Client: A tyrosine on one of the target's strands lies within the site, alongside a methionine and an arginine. The target is the nitrogen fixation protein NifT from Gammaproteobacteria: MPNVMIRVKDDGGLLFYIAKKDQEDEIASVEKDTDSEWGGKVELTDGSSYYIDPISPRPSFPTTLRFKRAE

The starting design is a 94-residue helical minibinder: NEEAERLEDQIEALKFAIRNLEDLLEWKRKGKLSDEFVNSTIKVIAQHFSKSPKLESIDESTIRSRVSSPAKLEVFLKWVRRQLRELKEELEEQ

Modelled complex:
């Protein structure tokens, strides 16, 4: 279960940074992505997927969250 | 060993904090800062600092002061990078 920092790009998009792996990619989609709820399945532009229990309300970014790898 | 794992967690936290400080510096130089971005960033830096005995006393108020201008932020960022380097050296001794 990696600790992940969600960084904010200039255009408002989100980046997914794993410091222990020195890896970063853009978030392509988030299953639940509303003002009241954020999370579920998160897909990155490289095709990989992660999961976090949805958070209510939507977090302020940047923030660090713990994700599970999706299979 | 447990000491190595503790140091690795502290190193991870400082890598996150450094990335946050770098983002703040970039956004200040571009003139793109918002109150929401600044407040969220300072909060998460303080959370990361709480993982390290050397930095846990640095609270949000102090961080806000040290990132208040590009010049101060550059000095603070250099100092945090030195702390990370020292932690990595300490880990190598394990």
């Amino acid at each position: 279960m990696p600790n992940v920092m969600i960084r904010v790009k200039d255009d408002g998009g989100l980046l997914f940074y794993i410091a222990k792996k020195d890896q970063e990619d853009e978030i392509a989609s988030v299953e639940k992505d509303t003002d009241s709820e954020w999370g579920g399945k998160v897909e990155l532009t490289d095709g990989s997927s992660y999961y976090i229990d949805p958070i209510s309300p939507r977090p302020s970014f940047p923030t660090t969250l713990r994700f599970k790898r999706a299979e | 060993n447990e000491e190595a794992e503790r140091l690795e967690d502290q190193i991870e936290a400082l890598k996150f904090a450094i990335r946050n400080l770098e983002d703040l510096l970039e956004w200040k130089r571009k003139g793109k800062l918002s109150d929401e971005f600044v407040n969220s960033t300072i909060k998460v830096i303080a959370q990361h600092f709480s993982k390290s005995p050397k930095l846990e006393s640095i609270d949000e108020s102090t961080i806000r002061s040290r990132v208040s201008s590009p010049a101060k932020l550059e000095v603070f960022l250099k100092w945090v990078r030195r702390q990370l380097r020292e932690l990595k050296e300490e880990l190598e001794e394990q």

How do they fit together?

Consultant: Binder helix 1 crosses that tyrosine, Y17, and the target's N3, M5, R7, A19 and K20, while helix 2 meets target residues S60 to T64. All structures and binding effects here are predictions from computed models, not measurements.

Client: Swap positions always refer to the binder. Take E to D at position 12 with F to R at position 16. E12 hydrogen-bonds to target N3 and touches K20; F16 rests against target N3, M5, Y17, A19 and T64.

Consultant: This candidate ranks far worse than the start, with no reliable binding pose. A charged arginine probably suits that largely nonpolar patch poorly, though either swap could contribute.

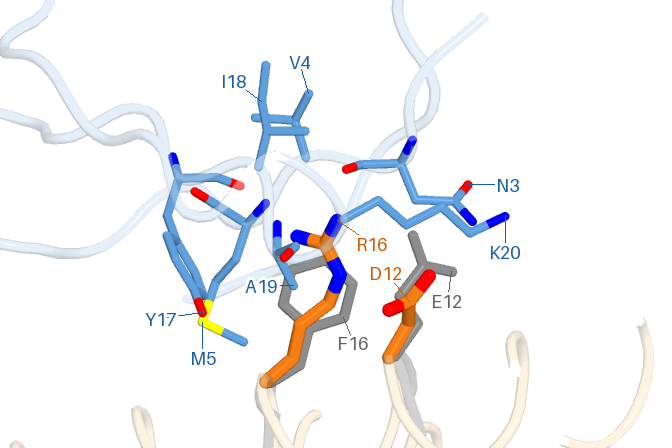
F to R at position 16 and E to D at position 12, overlaid on the earlier pose near target N3, M5, Y17 and K20, with old side chains gray, new ones orange and target residues blue. Each close-up shows one of several predicted models, with close polar atoms joined by dashes; the text follows the consensus of the predictions, so the two can differ.

Client: What about E to R at position 12, K to Y at position 32 and E to R at position 36? Besides E12's contacts, K32 grazes target D10 and E36 grazes target S60.

Consultant: The trio is predicted to be highly deleterious, and its placement is uncertain. Arginine at 12 might repel target K20.

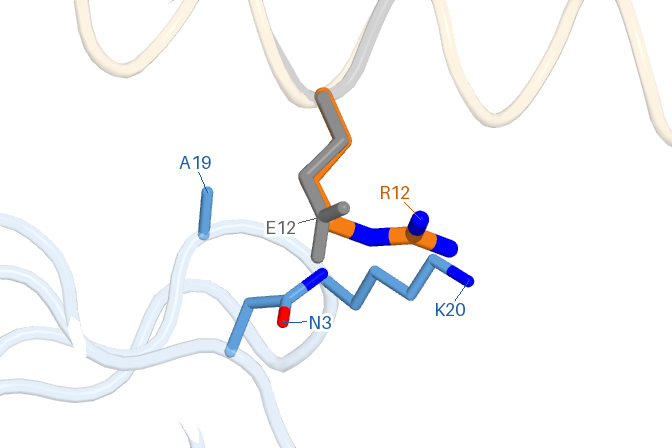
E to R at position 12, overlaid on the earlier pose near target N3, A19 and K20.

Client: And S to N at position 40 with K to D at position 72? S40 leans on target S60; K72, on helix 4, has no lasting target contact.

Consultant: That ranks better and becomes the best design so far, so both swaps carry forward. Binder N40 hydrogen-bonds to the backbone of target F61 and P62, while D72 makes no steady contact. Binder K15 gains a salt bridge to target D22, and H48 shifts its packing from target T64 to M5. The longer amide plausibly reaches the loop's backbone better than serine, but its effect is not isolated.

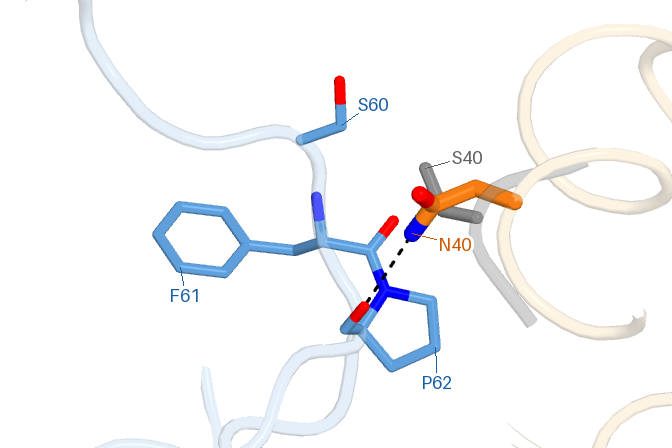
S to N at position 40, beside target S60, F61 and P62.

Client: Consider R to E at position 19 with W to Y at position 27. R19 lies against target Y17 and the like-charged R7; W27 touches target V8.

Consultant: It ranks far below the best design so far. Binder E19 forms a salt bridge with target R7, and Y27 hydrogen-bonds to target D10 and the V8 backbone, but the bridge from binder K15 to target D22 disappears. These mostly attractive changes do not explain so large a drop.

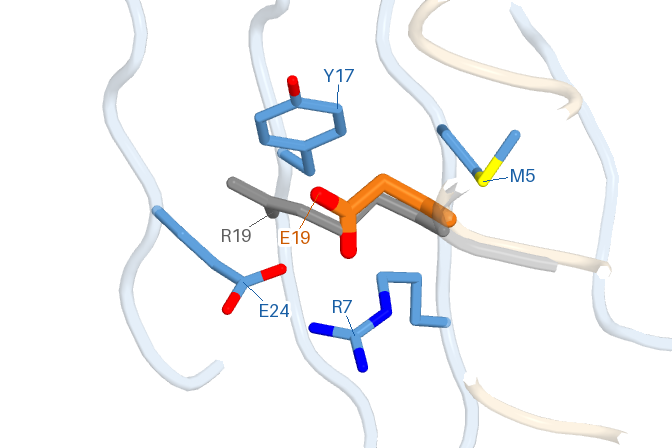
R to E at position 19, beside target R7, Y17 and E24.

Client: How about F to L at position 16 with H to Q at position 48? F16 covers the patch around target M5, and H48 touches M5 and hydrogen-bonds to target T64.

Consultant: The pair is predicted to be very harmful, leaving no dependable pose. Leucine is hydrophobic but may not replace a broad, flat ring.

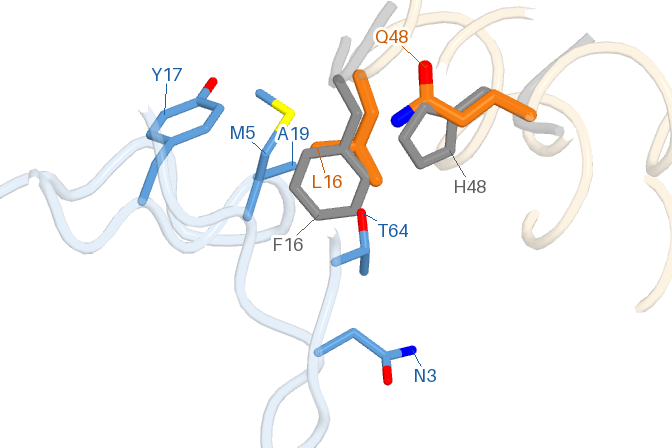
F to L at position 16 and H to Q at position 48, near target M5, Y17 and T64.

Client: Then F to I at position 16, on that same patch, with F to R at position 37? F37 sits against target P62.

Consultant: This ranks far worse. Binder I16 keeps target M5 and A19 but loses N3 and Y17, while R37 touches target V8. Salt bridges to target K20 and from binder K15 vanish, although binder R19 gains one to target D22. Reduced coverage by the smaller isoleucine is a likely contributor.

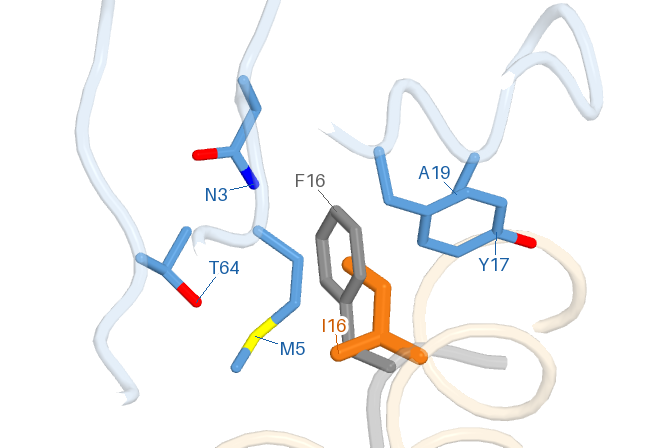
F to I at position 16, among target N3, M5, Y17 and A19.

Client: Suppose E to Q at position 12 and D to Q at position 23. E12 bonds to target N3, and D23 forms a salt bridge with target R7.

Consultant: The predicted effect is strongly deleterious, with no convincing pose. Both swaps remove negative charge near basic target residues, which may be the cost.

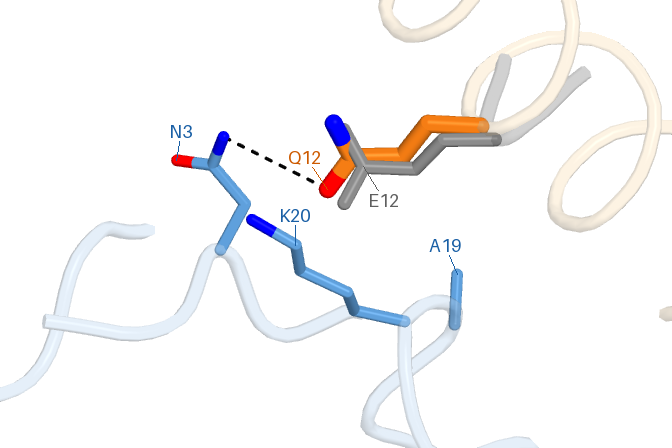
E to Q at position 12, near target N3, A19 and K20.

Client: What of E to D at position 12 with R to K at position 81? E12 meets target N3 and K20; R81 has no steady target contact.

Consultant: It ranks worse. Binder D12 forms a salt bridge with target K20 but gives up N3, and binder D9 and K15 lose their bridges. Aspartate keeps the charge but seems too short to reach N3.

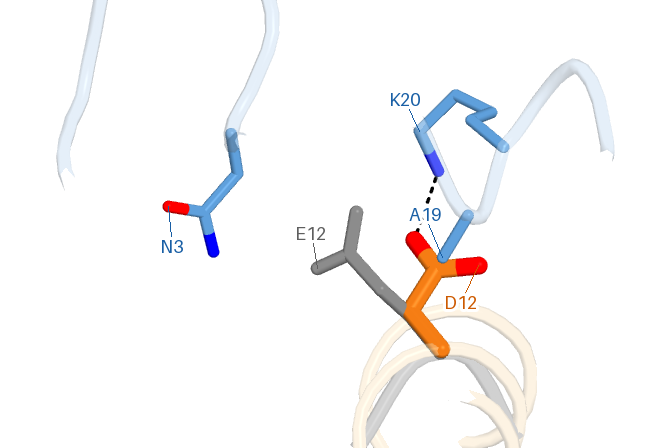
E to D at position 12, beside target N3, A19 and K20.

Client: And E to D at position 12 with T to V at position 41, where threonine touches target P62?

Consultant: That is predicted to be harmful too. Binder V41 still meets P62, and D12 again trades target N3 for a bridge to K20. Binder K15 loses its bridge and H48 its hydrogen bond to target T64. The repeat suggests that reach matters at 12.

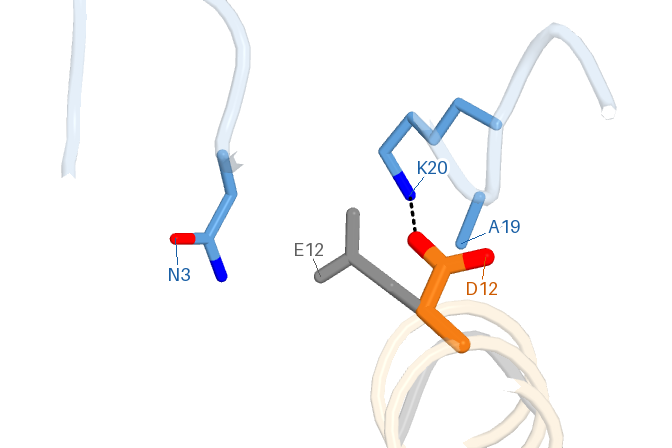
E to D at position 12, with target N3, A19 and K20.

Client: Now E to K at position 12, K to Y at position 32 and E to D at position 36. E12 touches target N3 and K20; the other two only brush target D10 and S60.

Consultant: The ranking falls sharply, and no pose is trustworthy. Positive charge beside target K20 is again a suspect, but both candidates with that reversal also carry binder Y32.

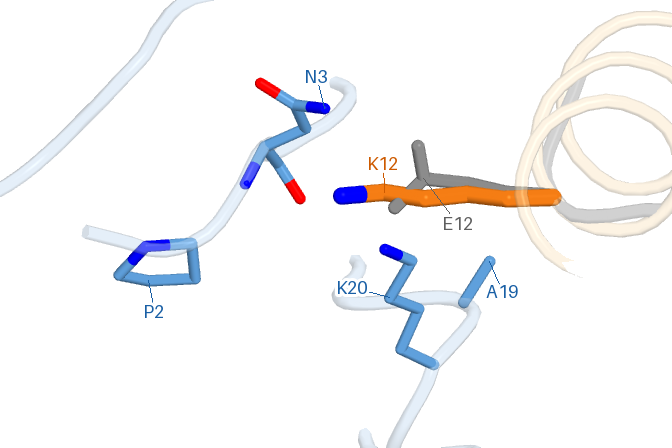
E to K at position 12, overlaid on the earlier pose near target N3 and K20.

Client: Take F to R at position 16 with R to K at position 19. Both original residues lie against target Y17.

Consultant: This ranks far worse and finds no settled pose. Lysine preserves the charge at 19, so losing the ring seems the likelier cause.

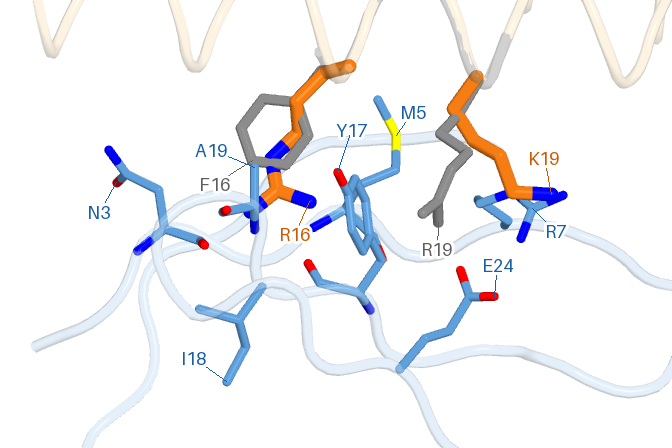
F to R at position 16 and R to K at position 19, overlaid on the earlier pose near target M5, R7 and Y17.

Client: What about E to R at position 26 with N to L at position 40? E26 is near the like-charged target D10, and N40 bonds to the target's backbone at F61 and P62.

Consultant: These are predicted to be very harmful, with the pose unresolved. Leucine's side chain cannot hydrogen-bond, which may outweigh any relief of repulsion at 26.

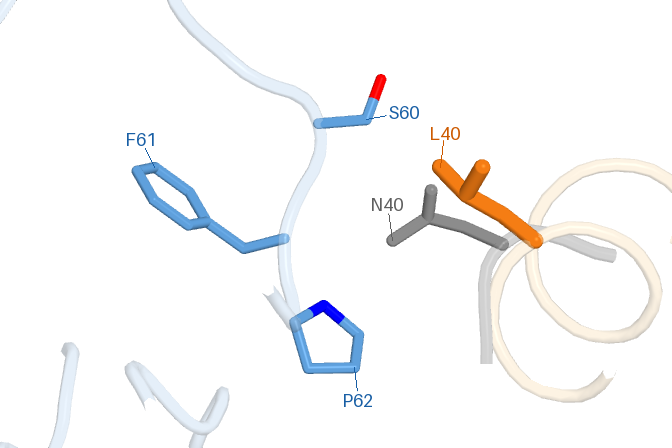
N to L at position 40, overlaid on the earlier pose near target S60, F61 and P62.

Client: Consider K to R at position 15, F to Q at position 16 and K to H at position 32. K15 contacts target A19 and D22, F16 covers the M5 patch, and K32 skims target D10.

Consultant: The candidate ranks far lower, without a credible pose. Polar glutamine probably cannot supply the ring's nonpolar packing, though three swaps blur the cause.

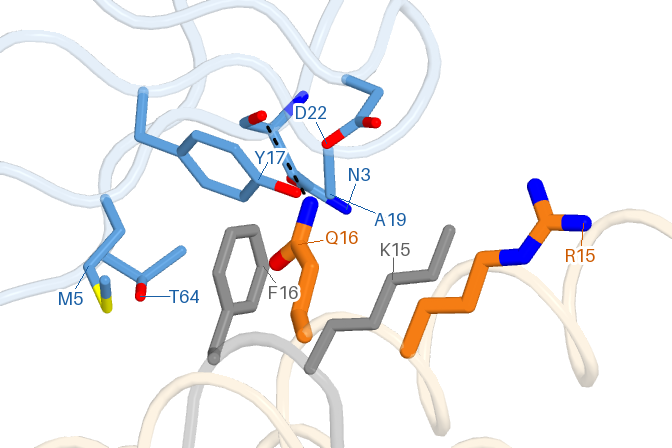
F to Q at position 16 and K to R at position 15, near target M5, Y17, A19 and D22.

Client: How about T to N at position 41, K to R at position 43 and H to N at position 48? T41 touches target P62, K43 has no steady partner, and H48 contacts target M5 and T64.

Consultant: Together they are predicted to be beneficial, and all three carry forward into the new best design so far. Binder N41 stays on P62, R43 grazes target S60 and P62, and N48 only brushes M5 and T64. Binder F16 gains target V4, while N40 loses its hydrogen bond to P62. The ring may settle better, but the contacts offer no clear explanation.

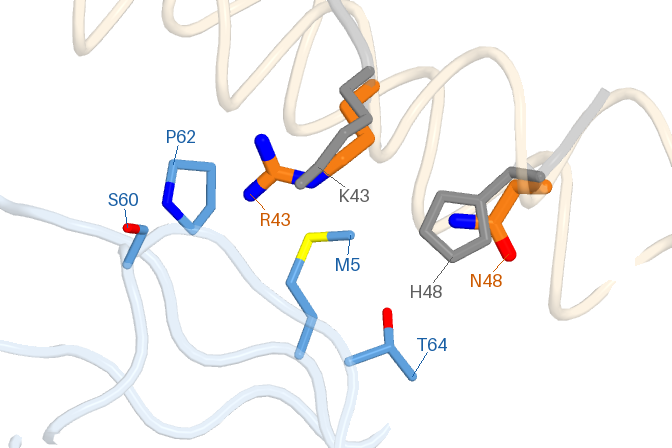
H to N at position 48 and K to R at position 43, near target M5, S60, P62 and T64.

Client: And F to R at position 16 with R to Q at position 29? F16 now spans target N3, V4, M5, Y17, A19 and T64; R29 has no regular contact.

Consultant: It ranks far worse, with no reliable pose. Since binder R29 contributes no steady contact, replacing the ring is the probable reason.

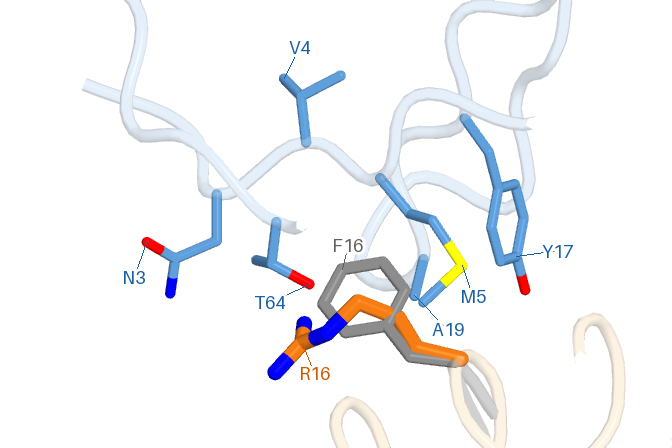
F to R at position 16, overlaid on the earlier pose near target V4, M5, Y17 and A19.

Client: What of Q to E at position 10, E to D at position 12 and R to K at position 19? Q10 has no steady partner, E12 meets target N3 and K20, and R19 touches target R7 and Y17.

Consultant: The set is predicted to be deleterious. Binder K19 keeps the same neighbours and E10 gains none. Binder D12 bridges to target K20 but loses N3, and binder D9 and K15 lose their bridges, again suggesting that aspartate is too short.

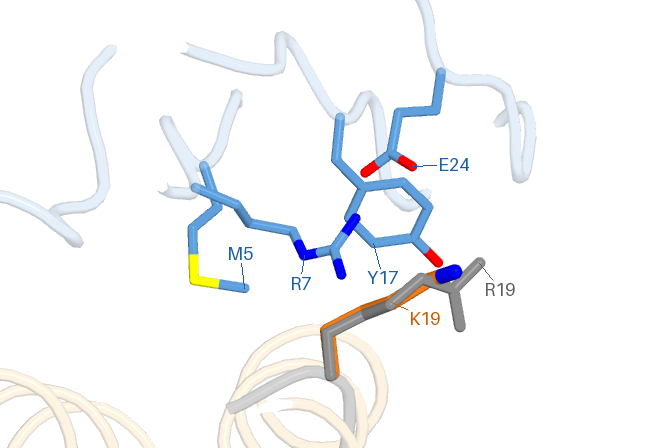
R to K at position 19, beside target R7, Y17 and E24.

Client: Which design is best overall?

Consultant: The one with binder N40, N41, R43, N48 and D72. It ranks far better than the start and has a confidently predicted interface: NEEAERLEDQIEALKFAIRNLEDLLEWKRKGKLSDEFVNNNIRVIAQNFSKSPKLESIDESTIRSRVSSPADLEVFLKWVRRQLRELKEELEEQ

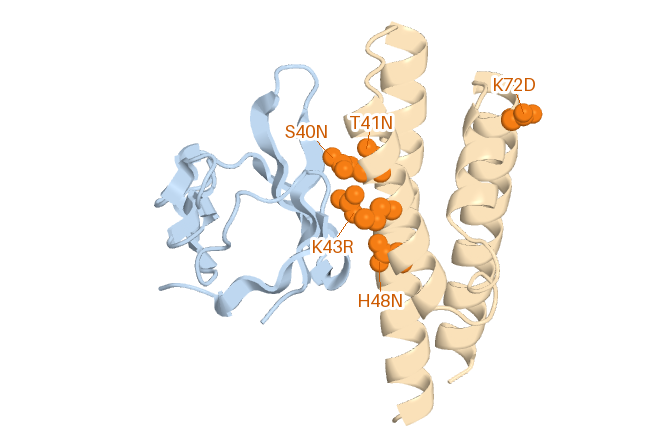
The whole final complex, with the target pale blue, the binder pale orange and side chains that differ from the start as orange spheres.

Client: So what does this target want from a binder?

Consultant: The predictions favor an aromatic ring at binder position 16, covering target M5, Y17 and A19, and glutamate at 12, reaching target N3 beside K20. Every candidate replacing either ranks lower, though always with other swaps present.

Around them, the favored design pairs binder D9, K15, D23 and K30 with the target's oppositely charged K20, D22, R7 and D10, and keeps binder R19 on target Y17 and W27 on target V8. On helix 2, the predictions favor asparagines at 40 and 41, against target F61 and P62, and accept a smaller residue at 48.

They argue against aliphatic or polar replacements at 16, a shorter, neutral or positive residue at 12, and assuming that a new salt bridge will improve a design.